# Lab notebook: a minibinder on the ArdR strand and its loops

The most distinctive residue of this site is a tryptophan in a strand, set between a glycine and a lysine, which offers a binder both its backbone and its broad aromatic side chain. It belongs to the antirestriction protein ArdR, a bacterial protein; the sequence used here may be only one domain of it.

Target sequence: MDKIIKLNKLIKIAERWRKVNKEYEAGVVLIWGSKAYGWKDQLRDPHQERPGAIAVDAAGQVFEAQGGDDYNGAKCWIRMKDSGVVN

Starting binder, a 91-residue minibinder: SLEELRERAIRRGVPEDVADDVVEAREKVPDVEIIRAILAGPPPLDRNKQDELLSGYSDEQRKAVYRMIRRGLDYREEILAAVDEEYLANQ

Modelled complex:
């Protein structure tokens, strides 16, 4: 339940950001804490971001940068899903 | 000097470890205009523009810059101000 609420909040942050930044279509919106801080054209280069940074694509899929450390950057992007119990 | 840059950043409230990252980035990328452009870029931080600005630099040079941006995310304005003072002082 908390994870679903967190995912919806992140999706809304990205949606609000895209409404103000319409020239930035597609790609992913980068979020740290509760603030969108950046954008990139596709989900790539996790080492550029802090472990725990969020990326939200135009379809509303949410990813988290994981692994590594703050000094070296993250190691990978992991898709954040609800439990996936349906089905 | 890079020591002066470090002191300026710390005086402006940048943590010492982040100030060290700033110094390393400036040491690795001597062209201050590149660093200023990356820090001053319009919000949001456009990673594609940053990649383009850094395209002529080695992996080690790029890593130092991305580390500064990543660890200094909350101090971007303070870092930019310190770098601007360095730039003007060295004109």
């Amino acid at each position: 339940m908390d994870k679903i609420i967190k995912l919806n909040k992140l999706i809304k942050i990205a949606e609000r950001w895209r409404k103000v930044n319409k020239e930035y279509e597609a790609g992913v919106v980068l979020i740290w804490g509760s603030k969108a801080y950046g954008w990139k054209d596709q989900l790539r280069d996790p080492h550029q971001e802090r472990p725990g940074a969020i990326a939200v694509d135009a379809a509303g899929q949410v990813f988290e940068a994981q692994g590594g450390d703050d000094y070296n950057g993250a190691k990978c992007w992991i898709r954040m899903k609800d439990s996936g119990v349906v089905n | 000097s890079l020591e002066e840059l470090r002191e300026r950043a710390i005086r402006r409230g940048v943590p010492e470890d982040v100030a060290d990252d700033v110094v390393e980035a400036r040491e690795k990328v001597p062209d201050v205009e590149i660093i200023r452009a990356i820090l001053a870029g319009p919000p949001p931080l456009d990673r594609n523009k940053q990649d383009e600005l850094l395209s002529g630099y080695s992996d080690e040079q790029r890593k130092a810059v991305y580390r500064m941006i990543r660890r200094g995310l909350d101090y971007r304005e303070e870092i930019l101000a310190a770098v601007d003072e360095e730039y003007l002082a060295n004109q």

The tryptophan is Trp39 of the target. Around it lie the strand residues Leu30, Trp32 and Ala36 to Lys40, the helix residues Trp17, His47 and Gln48, and loops carrying Asp41, Arg44, Glu49, Arg50, Asp70 and Tyr71. The starting binder met this surface with a loop (Pro44 to Asp46), helix 4 (Arg47, Asn48, Asp51), helix 5 (Tyr66, Arg67, Arg70, Arg71) and a following loop (Leu73, Asp74).

Every structure here was modelled, and every effect on binding is a computed estimate of the interface, not an experimental result. Whether any of these designs binds is unknown. Mutations are always in the binder, and each candidate was built on the running best.

## Candidate 1: D51P and R70E

In helix 4, the binder's Asp51 formed a salt bridge with the target's Arg44 and a hydrogen bond to Gln48. In helix 5, Arg70 hydrogen-bonded to the backbone of the target's His47, Asp70 and Tyr71 and lay against Glu49, Arg50 and Gly73.

Predicted affinity after D51P and R70E stood far below that of the running best, which was kept. The model gave no reliable placement for either new residue, so there are no new contacts to read. Proline generally suits the inside of a helix poorly, and that may have contributed, but the pair cannot be separated.

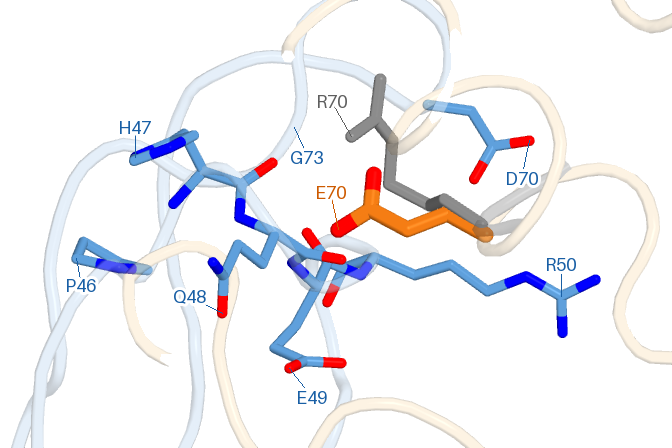
Close-up of R70E laid onto the earlier design's pose, old side chain gray, new one orange and target residues blue, including His47, Glu49, Arg50 and Asp70. Throughout, dashed lines are the polar contacts of just the one model drawn; only those that persist from model to model count as bonds in the text.

## Candidate 2: L45A and R47S

The binder's Leu45, in the loop, paired backbone to backbone with the target's Tyr37 and Trp39. Arg47, at helix 4, did the same with Trp39, while its side chain formed a salt bridge with Glu49, hydrogen-bonded to the backbone of Gln48 and lay along Lys40.

In the L45A and R47S variant, the binder's predicted hold on the target was weaker, and the running best stayed. Ala45 kept only the pairing with Trp39. Ser47 still touched Lys40 and gained a side-chain hydrogen bond to the Trp39 backbone, but no longer reached Glu49. The likely cost is that lost charge pair, though the alanine may share the blame.

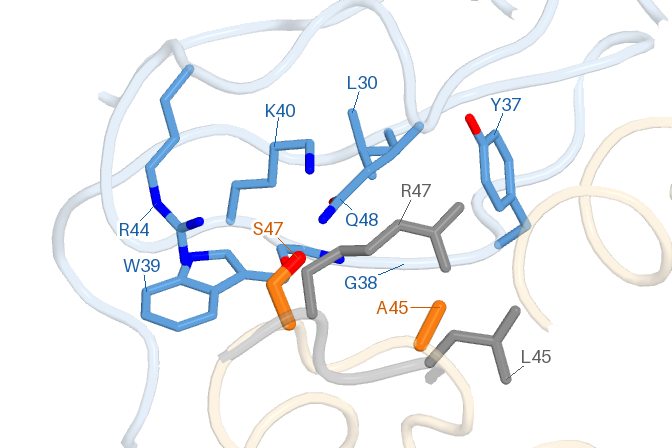
Close-up of L45A and R47S, with target residues including Tyr37, Trp39, Lys40 and Gln48.

## Candidate 3: R47L and R67Y

Arg47 held the contacts just described. The binder's Arg67, in helix 5, hydrogen-bonded to the backbone of the target's Tyr71 and lay against that residue.

The computed verdict on R47L with R67Y was sharply reduced binding, and the running best was retained. Leu47 settled against Leu30 and Lys40, without the backbone pairing to Trp39 or the salt bridge to Glu49. Tyr67 touched Asp70 and Tyr71 but made no hydrogen bond. Greasy or aromatic contact probably did not repay the lost polar bonds; which mutation cost more is unresolved.

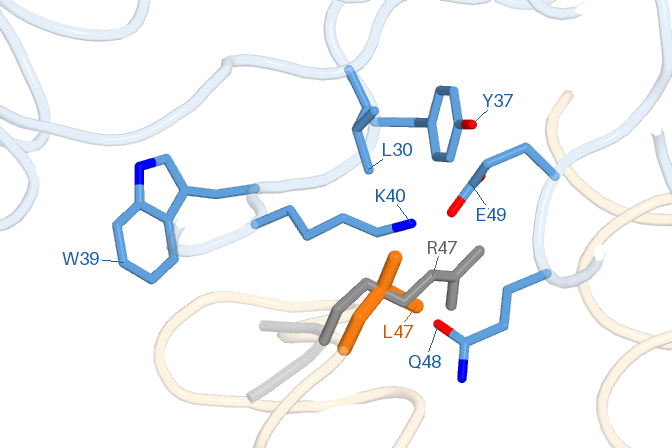
Close-up of R47L, with target residues including Leu30, Trp39, Lys40 and Glu49.

## Candidate 4: R11E and L45H

The binder's Arg11, in helix 1, had no steady contact with the target. Leu45 contributed its backbone pairing with the target's Tyr37 and Trp39.

Predicted affinity after R11E and L45H stood above that of the running best, so this candidate replaced it. Glu11 still touched nothing on the target. His45 kept both backbone pairings and added side-chain contact with Tyr37, while Arg47 lost its hydrogen bond to the Gln48 backbone. Contact between two aromatic rings may have helped, but the silent R11E change came along and cannot be ruled out.

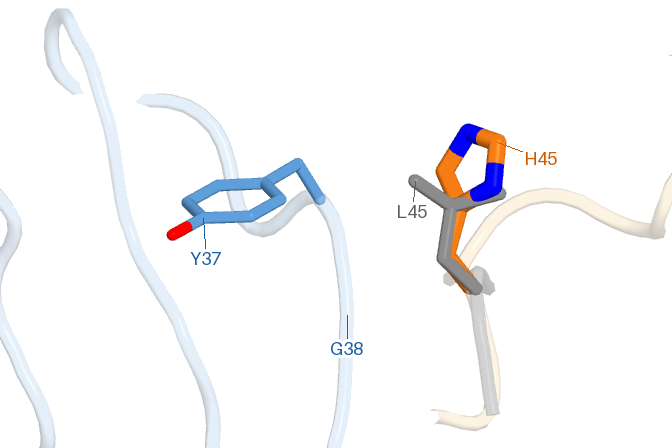
Close-up of L45H, with the target's Tyr37 and Gly38.

## Candidate 5: R70K

This mutation came alone. The binder's Arg70 hydrogen-bonded through its side chain to the backbone of the target's His47, Asp70 and Tyr71, and through its own backbone to Arg50.

In the R70K variant, the binder's predicted hold on the target was weaker, and the running best stood. Lys70 kept the side-chain bonds to Asp70 and Tyr71 and touched Gln48, Glu49, Arg50 and Gly73, but the bonds to His47 and Arg50 were gone. Lysine keeps the positive charge yet has fewer hydrogen-bonding groups, a probable reason for the drop.

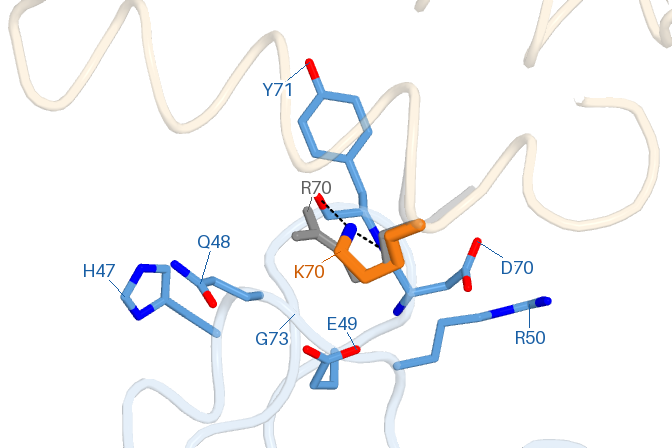
Close-up of R70K, with target residues including His47, Arg50, Asp70 and Tyr71.

## Candidate 6: R71N and D74N

The binder's Arg71, in helix 5, lay against the target's Asp70 and Tyr71. Asp74, in the loop beyond, formed a salt bridge with Arg50.

The computed verdict on R71N with D74N was essentially unchanged binding, and the running best was not replaced. Asn71 hydrogen-bonded to the Asp70 backbone; Asn74 had no steady contact. His45 gained contact with Trp17, and Arg70 lost its backbone bond to Arg50. The original contacts may matter little, or gains and losses may have cancelled.

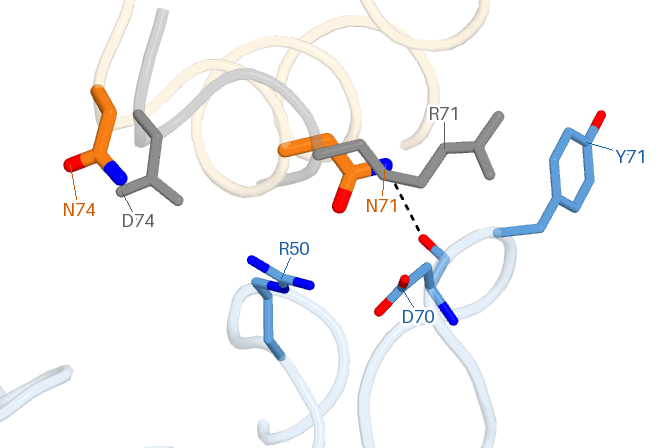
Close-up of R71N and D74N, with the target's Arg50, Asp70 and Tyr71.

## Candidate 7: R47S and N48D

Arg47 was again paired with the target's Trp39 backbone and Glu49 side chain. The binder's Asn48, next along helix 4, touched Trp39 and Asp41 and hydrogen-bonded to Arg44 and to both the backbone and side chain of Asp41.

Predicted affinity after R47S and N48D stood below that of the running best, which carried on. Ser47 kept its hold on the Trp39 backbone but lost Glu49. Asp48 lost its hydrogen bonds and sat near Asp41, where two negative charges would be expected to repel. The shares of the two mutations remain unknown.

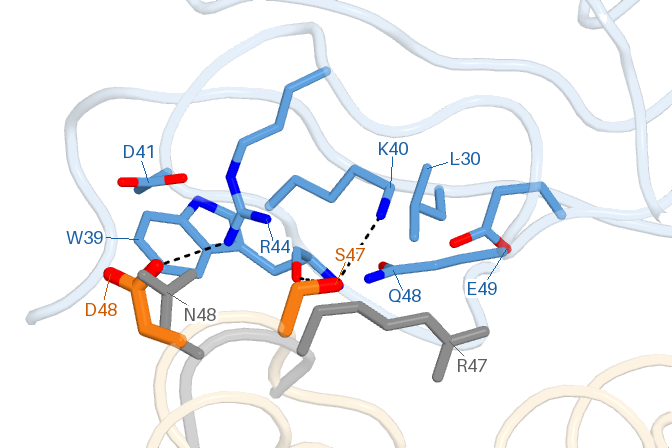
Close-up of R47S and N48D, with target residues including Trp39, Asp41, Arg44 and Glu49.

## Candidate 8: D21E and R67L

The binder's Asp21, in helix 2, made only marginal contact with the target's Tyr71. Arg67 hydrogen-bonded to Tyr71, backbone included, and lay against it.

In the D21E and R67L variant, the binder's predicted hold on the target was much weaker, and the running best was kept. Glu21 was as marginal as Asp21. Leu67 still rested on Tyr71 but, being nonpolar, could not replace the hydrogen bonds. That loss is the likelier cause, although the mutations were not tested apart here.

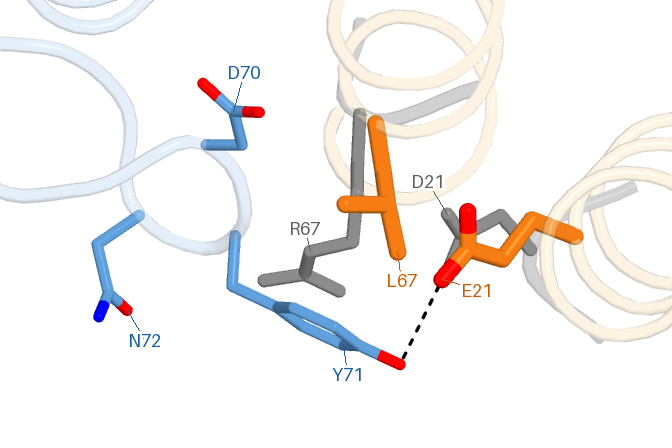
Close-up of D21E and R67L, with the target's Asp70, Tyr71 and Asn72.

## Candidate 9: K28E and P43K

Neither the binder's Lys28, in helix 2, nor its Pro43, in the loop before Pro44, had a steady contact with the target.

The computed verdict on K28E with P43K was improved binding, and this candidate became the running best. Glu28 and Lys43 made no steady contacts either. The contacts therefore do not explain the gain, and nothing shows which mutation supplied it.

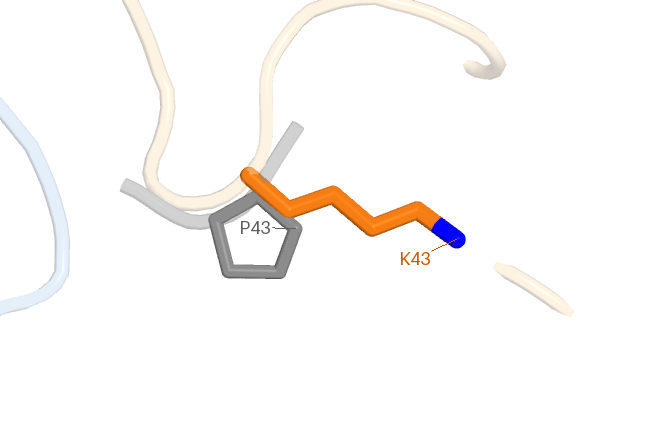
Close-up of P43K, where no target residue is close enough to be drawn.

## Candidate 10: R67Q

Arg67 was changed by itself. It still hydrogen-bonded to the backbone of the target's Tyr71 and lay against that residue.

Predicted affinity after R67Q stood far below that of the running best, which remained in place. Gln67 kept touching Tyr71 but lost the hydrogen bond. Glutamine is polar but shorter and uncharged, which may be why it could not stand in for arginine. Here the large predicted loss belongs to position 67 alone.

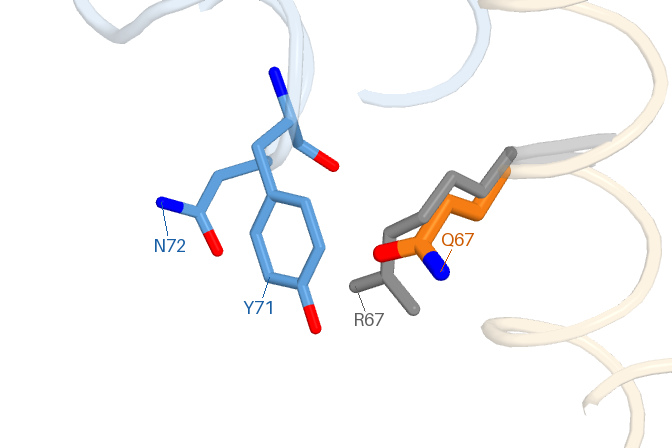
Close-up of R67Q, with the target's Tyr71 and Asn72.

## Candidate 11: D51E and R71K

Asp51 held its salt bridge with the target's Arg44 and its hydrogen bond to Gln48, close to the like-charged Asp45. Arg71 touched Asp70 and Tyr71 and formed a salt bridge with Asp70.

In the D51E and R71K variant, the binder's predicted hold on the target was much weaker, and the running best was unchanged. Glu51 reproduced all of Asp51's contacts. Lys71 kept only its touch on Asp70; Asn48 lost its bond to Arg44, and Arg70 its backbone bond to Arg50. These losses do not clearly account for so large a drop.

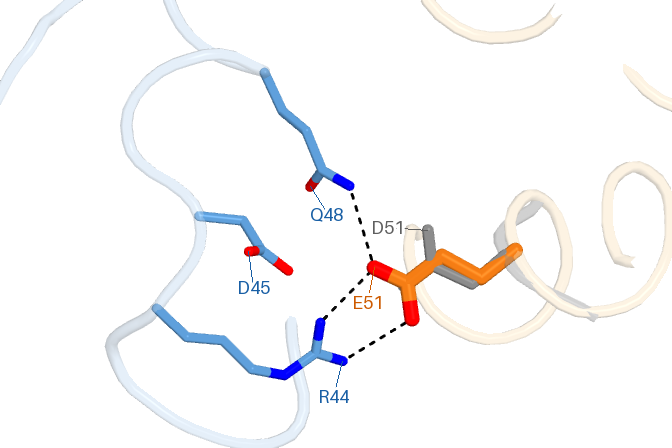
Close-up of D51E, with the target's Arg44, Asp45 and Gln48.

## Candidate 12: R47Q and D51Q

Both residues were charged partners in helix 4: the binder's Arg47 with the target's Glu49, and Asp51 with Arg44.

The computed verdict on R47Q with D51Q was severely reduced binding, and the running best was retained. Gln47 kept the Trp39 backbone pairing, touched Leu30 and Lys40, and hydrogen-bonded to Lys40 and Glu49. Gln51 hydrogen-bonded to Arg44 but lost Gln48. Replacing two salt bridges with uncharged hydrogen bonds probably weakened the interface, with the split between them unknown.

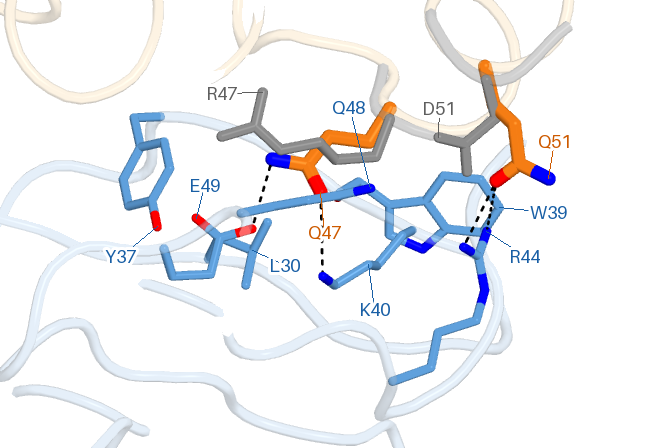
Close-up of R47Q and D51Q, with target residues including Trp39, Lys40, Arg44 and Glu49.

## Candidate 13: I69L

The binder's Ile69, in helix 5, had no steady contact with the target. It was the only residue changed.

Predicted affinity after I69L stood above that of the running best, and the mutation was carried forward. Leu69 made no steady contact either. The gain belongs to this one substitution, but the contacts do not say how it arose.

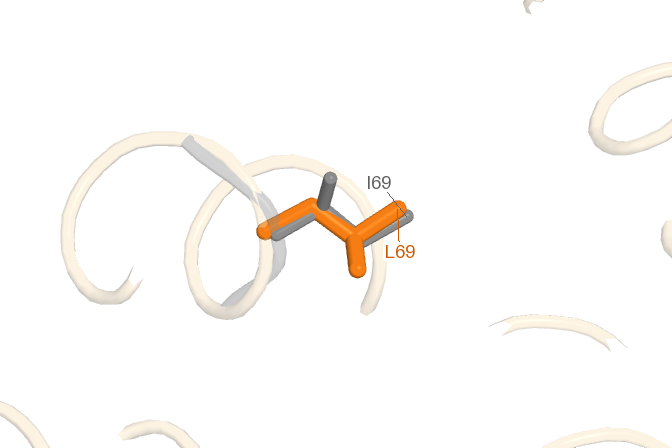
Close-up of I69L, where no target residue is close enough to be drawn.

## Candidate 14: R67K and R70Y

Arg67 held the backbone of the target's Tyr71; Arg70 held the backbones of His47, Asp70 and Tyr71.

In the R67K and R70Y variant, the binder's predicted hold on the target was weaker, and the running best stayed. Lys67 touched Tyr71 without a hydrogen bond. Tyr70 spread over Gln48, Glu49, Arg50, Asp70 and Gly73 and bonded to the backbone of Asp70 and Gly73, but lost His47 and Tyr71. The binder's Lys63 gained Asn72. The broader contact apparently did not offset the lost arginine bonds.

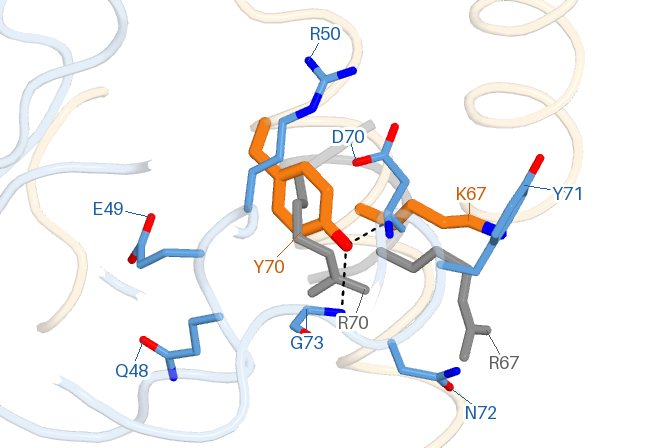
Close-up of R67K and R70Y, with target residues including Gln48, Arg50, Asp70 and Tyr71.

## Candidate 15: D21P and Y66W

Asp21 had its marginal contact with the target's Tyr71. The binder's Tyr66, in helix 5, lay against Gln48.

The computed verdict on D21P with Y66W was reduced binding, and the running best was not replaced. Pro21 touched nothing steadily, and Trp66 rested on Gln48 as the tyrosine had. Arg70 gained contact with Gln48 and Asn72, and Asp74 a salt bridge with Arg50. The contacts do not explain the loss; a proline within helix 2 is one possible cause.

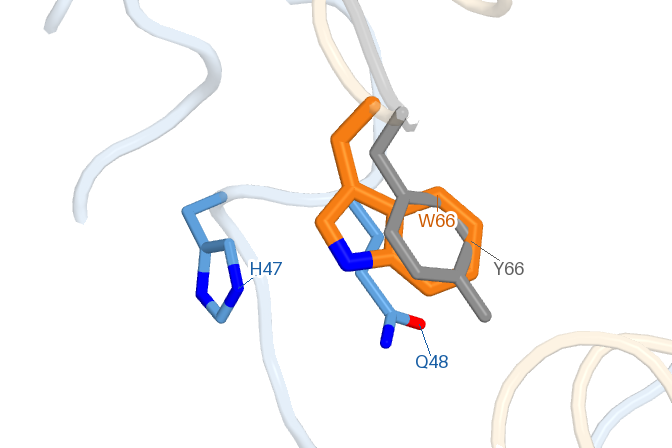
Close-up of Y66W, with the target's His47 and Gln48.

## Candidate 16: R71M and L73R

Arg71 lay against the target's Asp70 and Tyr71. The binder's Leu73, in the loop after helix 5, sat against Trp32, Tyr37 and Arg50.

Predicted affinity after R71M and L73R stood far below that of the running best, which was kept. Met71 touched the same two residues as before. Arg73 lost Tyr37 and came close to Arg50, where like charges would repel. That is a plausible cause, though R71M was not tested separately.

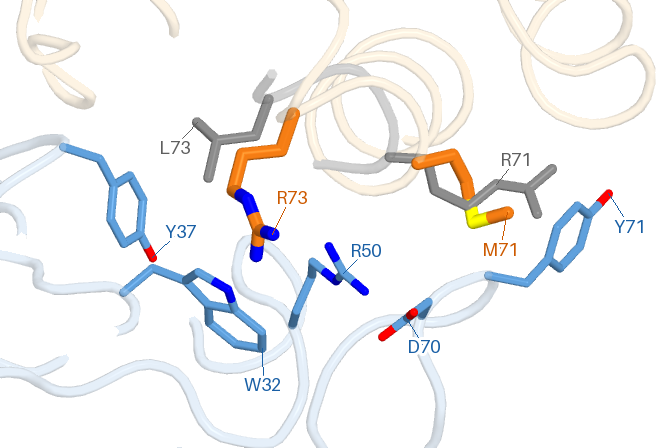
Close-up of R71M and L73R, with target residues including Trp32, Tyr37, Arg50 and Tyr71.

## Candidate 17: N48E and L73V

Asn48 hydrogen-bonded to the target's Asp41 and Arg44 and touched Trp39. Leu73 filled its place against Trp32, Tyr37 and Arg50.

In the N48E and L73V variant, the binder's predicted hold on the target was weaker, and the running best stood. Glu48 lost the hydrogen bonds and faced Asp41 with a like charge. Val73, a smaller side chain, touched only Tyr37. Either change could have contributed.

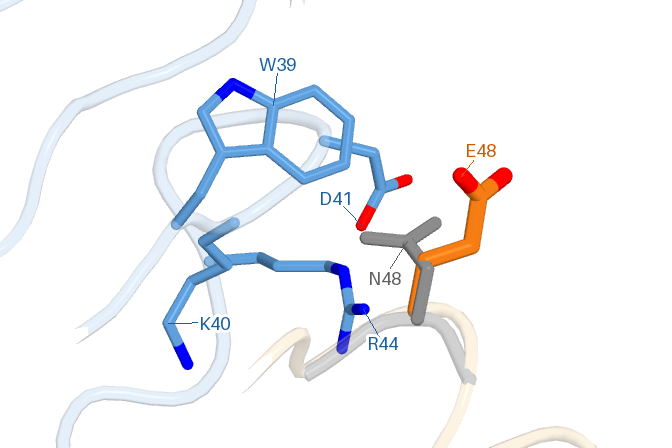
Close-up of N48E, with the target's Trp39, Lys40, Asp41 and Arg44.

## The final design

The overall best was the design reached with I69L, which also carries R11E, L45H, K28E and P43K. Its predicted binding is far better than the starting design's.

Final binder: SLEELRERAIERGVPEDVADDVVEAREEVPDVEIIRAILAGPKPHDRNKQDELLSGYSDEQRKAVYRMLRRGLDYREEILAAVDEEYLANQ

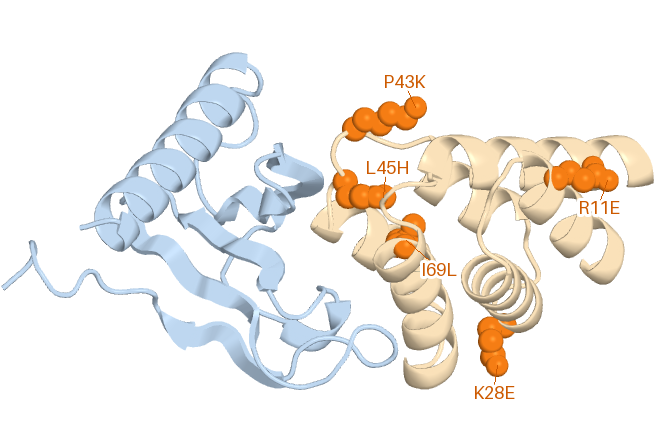
The whole final complex, target pale blue and binder pale orange, with the side chains that differ from the start as orange spheres.

## What this target wants from a binder

The predictions favor arginine at positions 67 and 70, facing the loop around the target's Tyr71. At 67, glutamine alone was costly, and leucine, tyrosine and lysine all fell in pairs; each lost the hydrogen bond to the Tyr71 backbone. At 70, even lysine alone was worse.

Helix 4 appears to need a positive arginine at 47 for Glu49, an uncharged, hydrogen-bonding asparagine at 48 beside Asp41, and aspartate at 51 for Arg44. Every replacement tried there lost ground, but always in pairs, so the individual costs are uncertain. The loss with D51E also warns that keeping the listed contacts does not guarantee keeping predicted affinity.

At 45, backbone pairing with the target strand matters alongside the side chain. Histidine arrived in an improved pair, but its contact with Tyr37 is absent from the final model, so that explanation is tentative. At 73, leucine suits Trp32 and Tyr37 better than the arginine or valine tried, again in pairs. Position 71 looks more tolerant, at least of asparagine.

The predictions advise against acids near Asp41, added positive charge near Arg50, and proline within the helices, the last resting only on paired mutations. Finally, residues away from the interface deserve testing: I69L helped alone, for reasons the contacts do not reveal.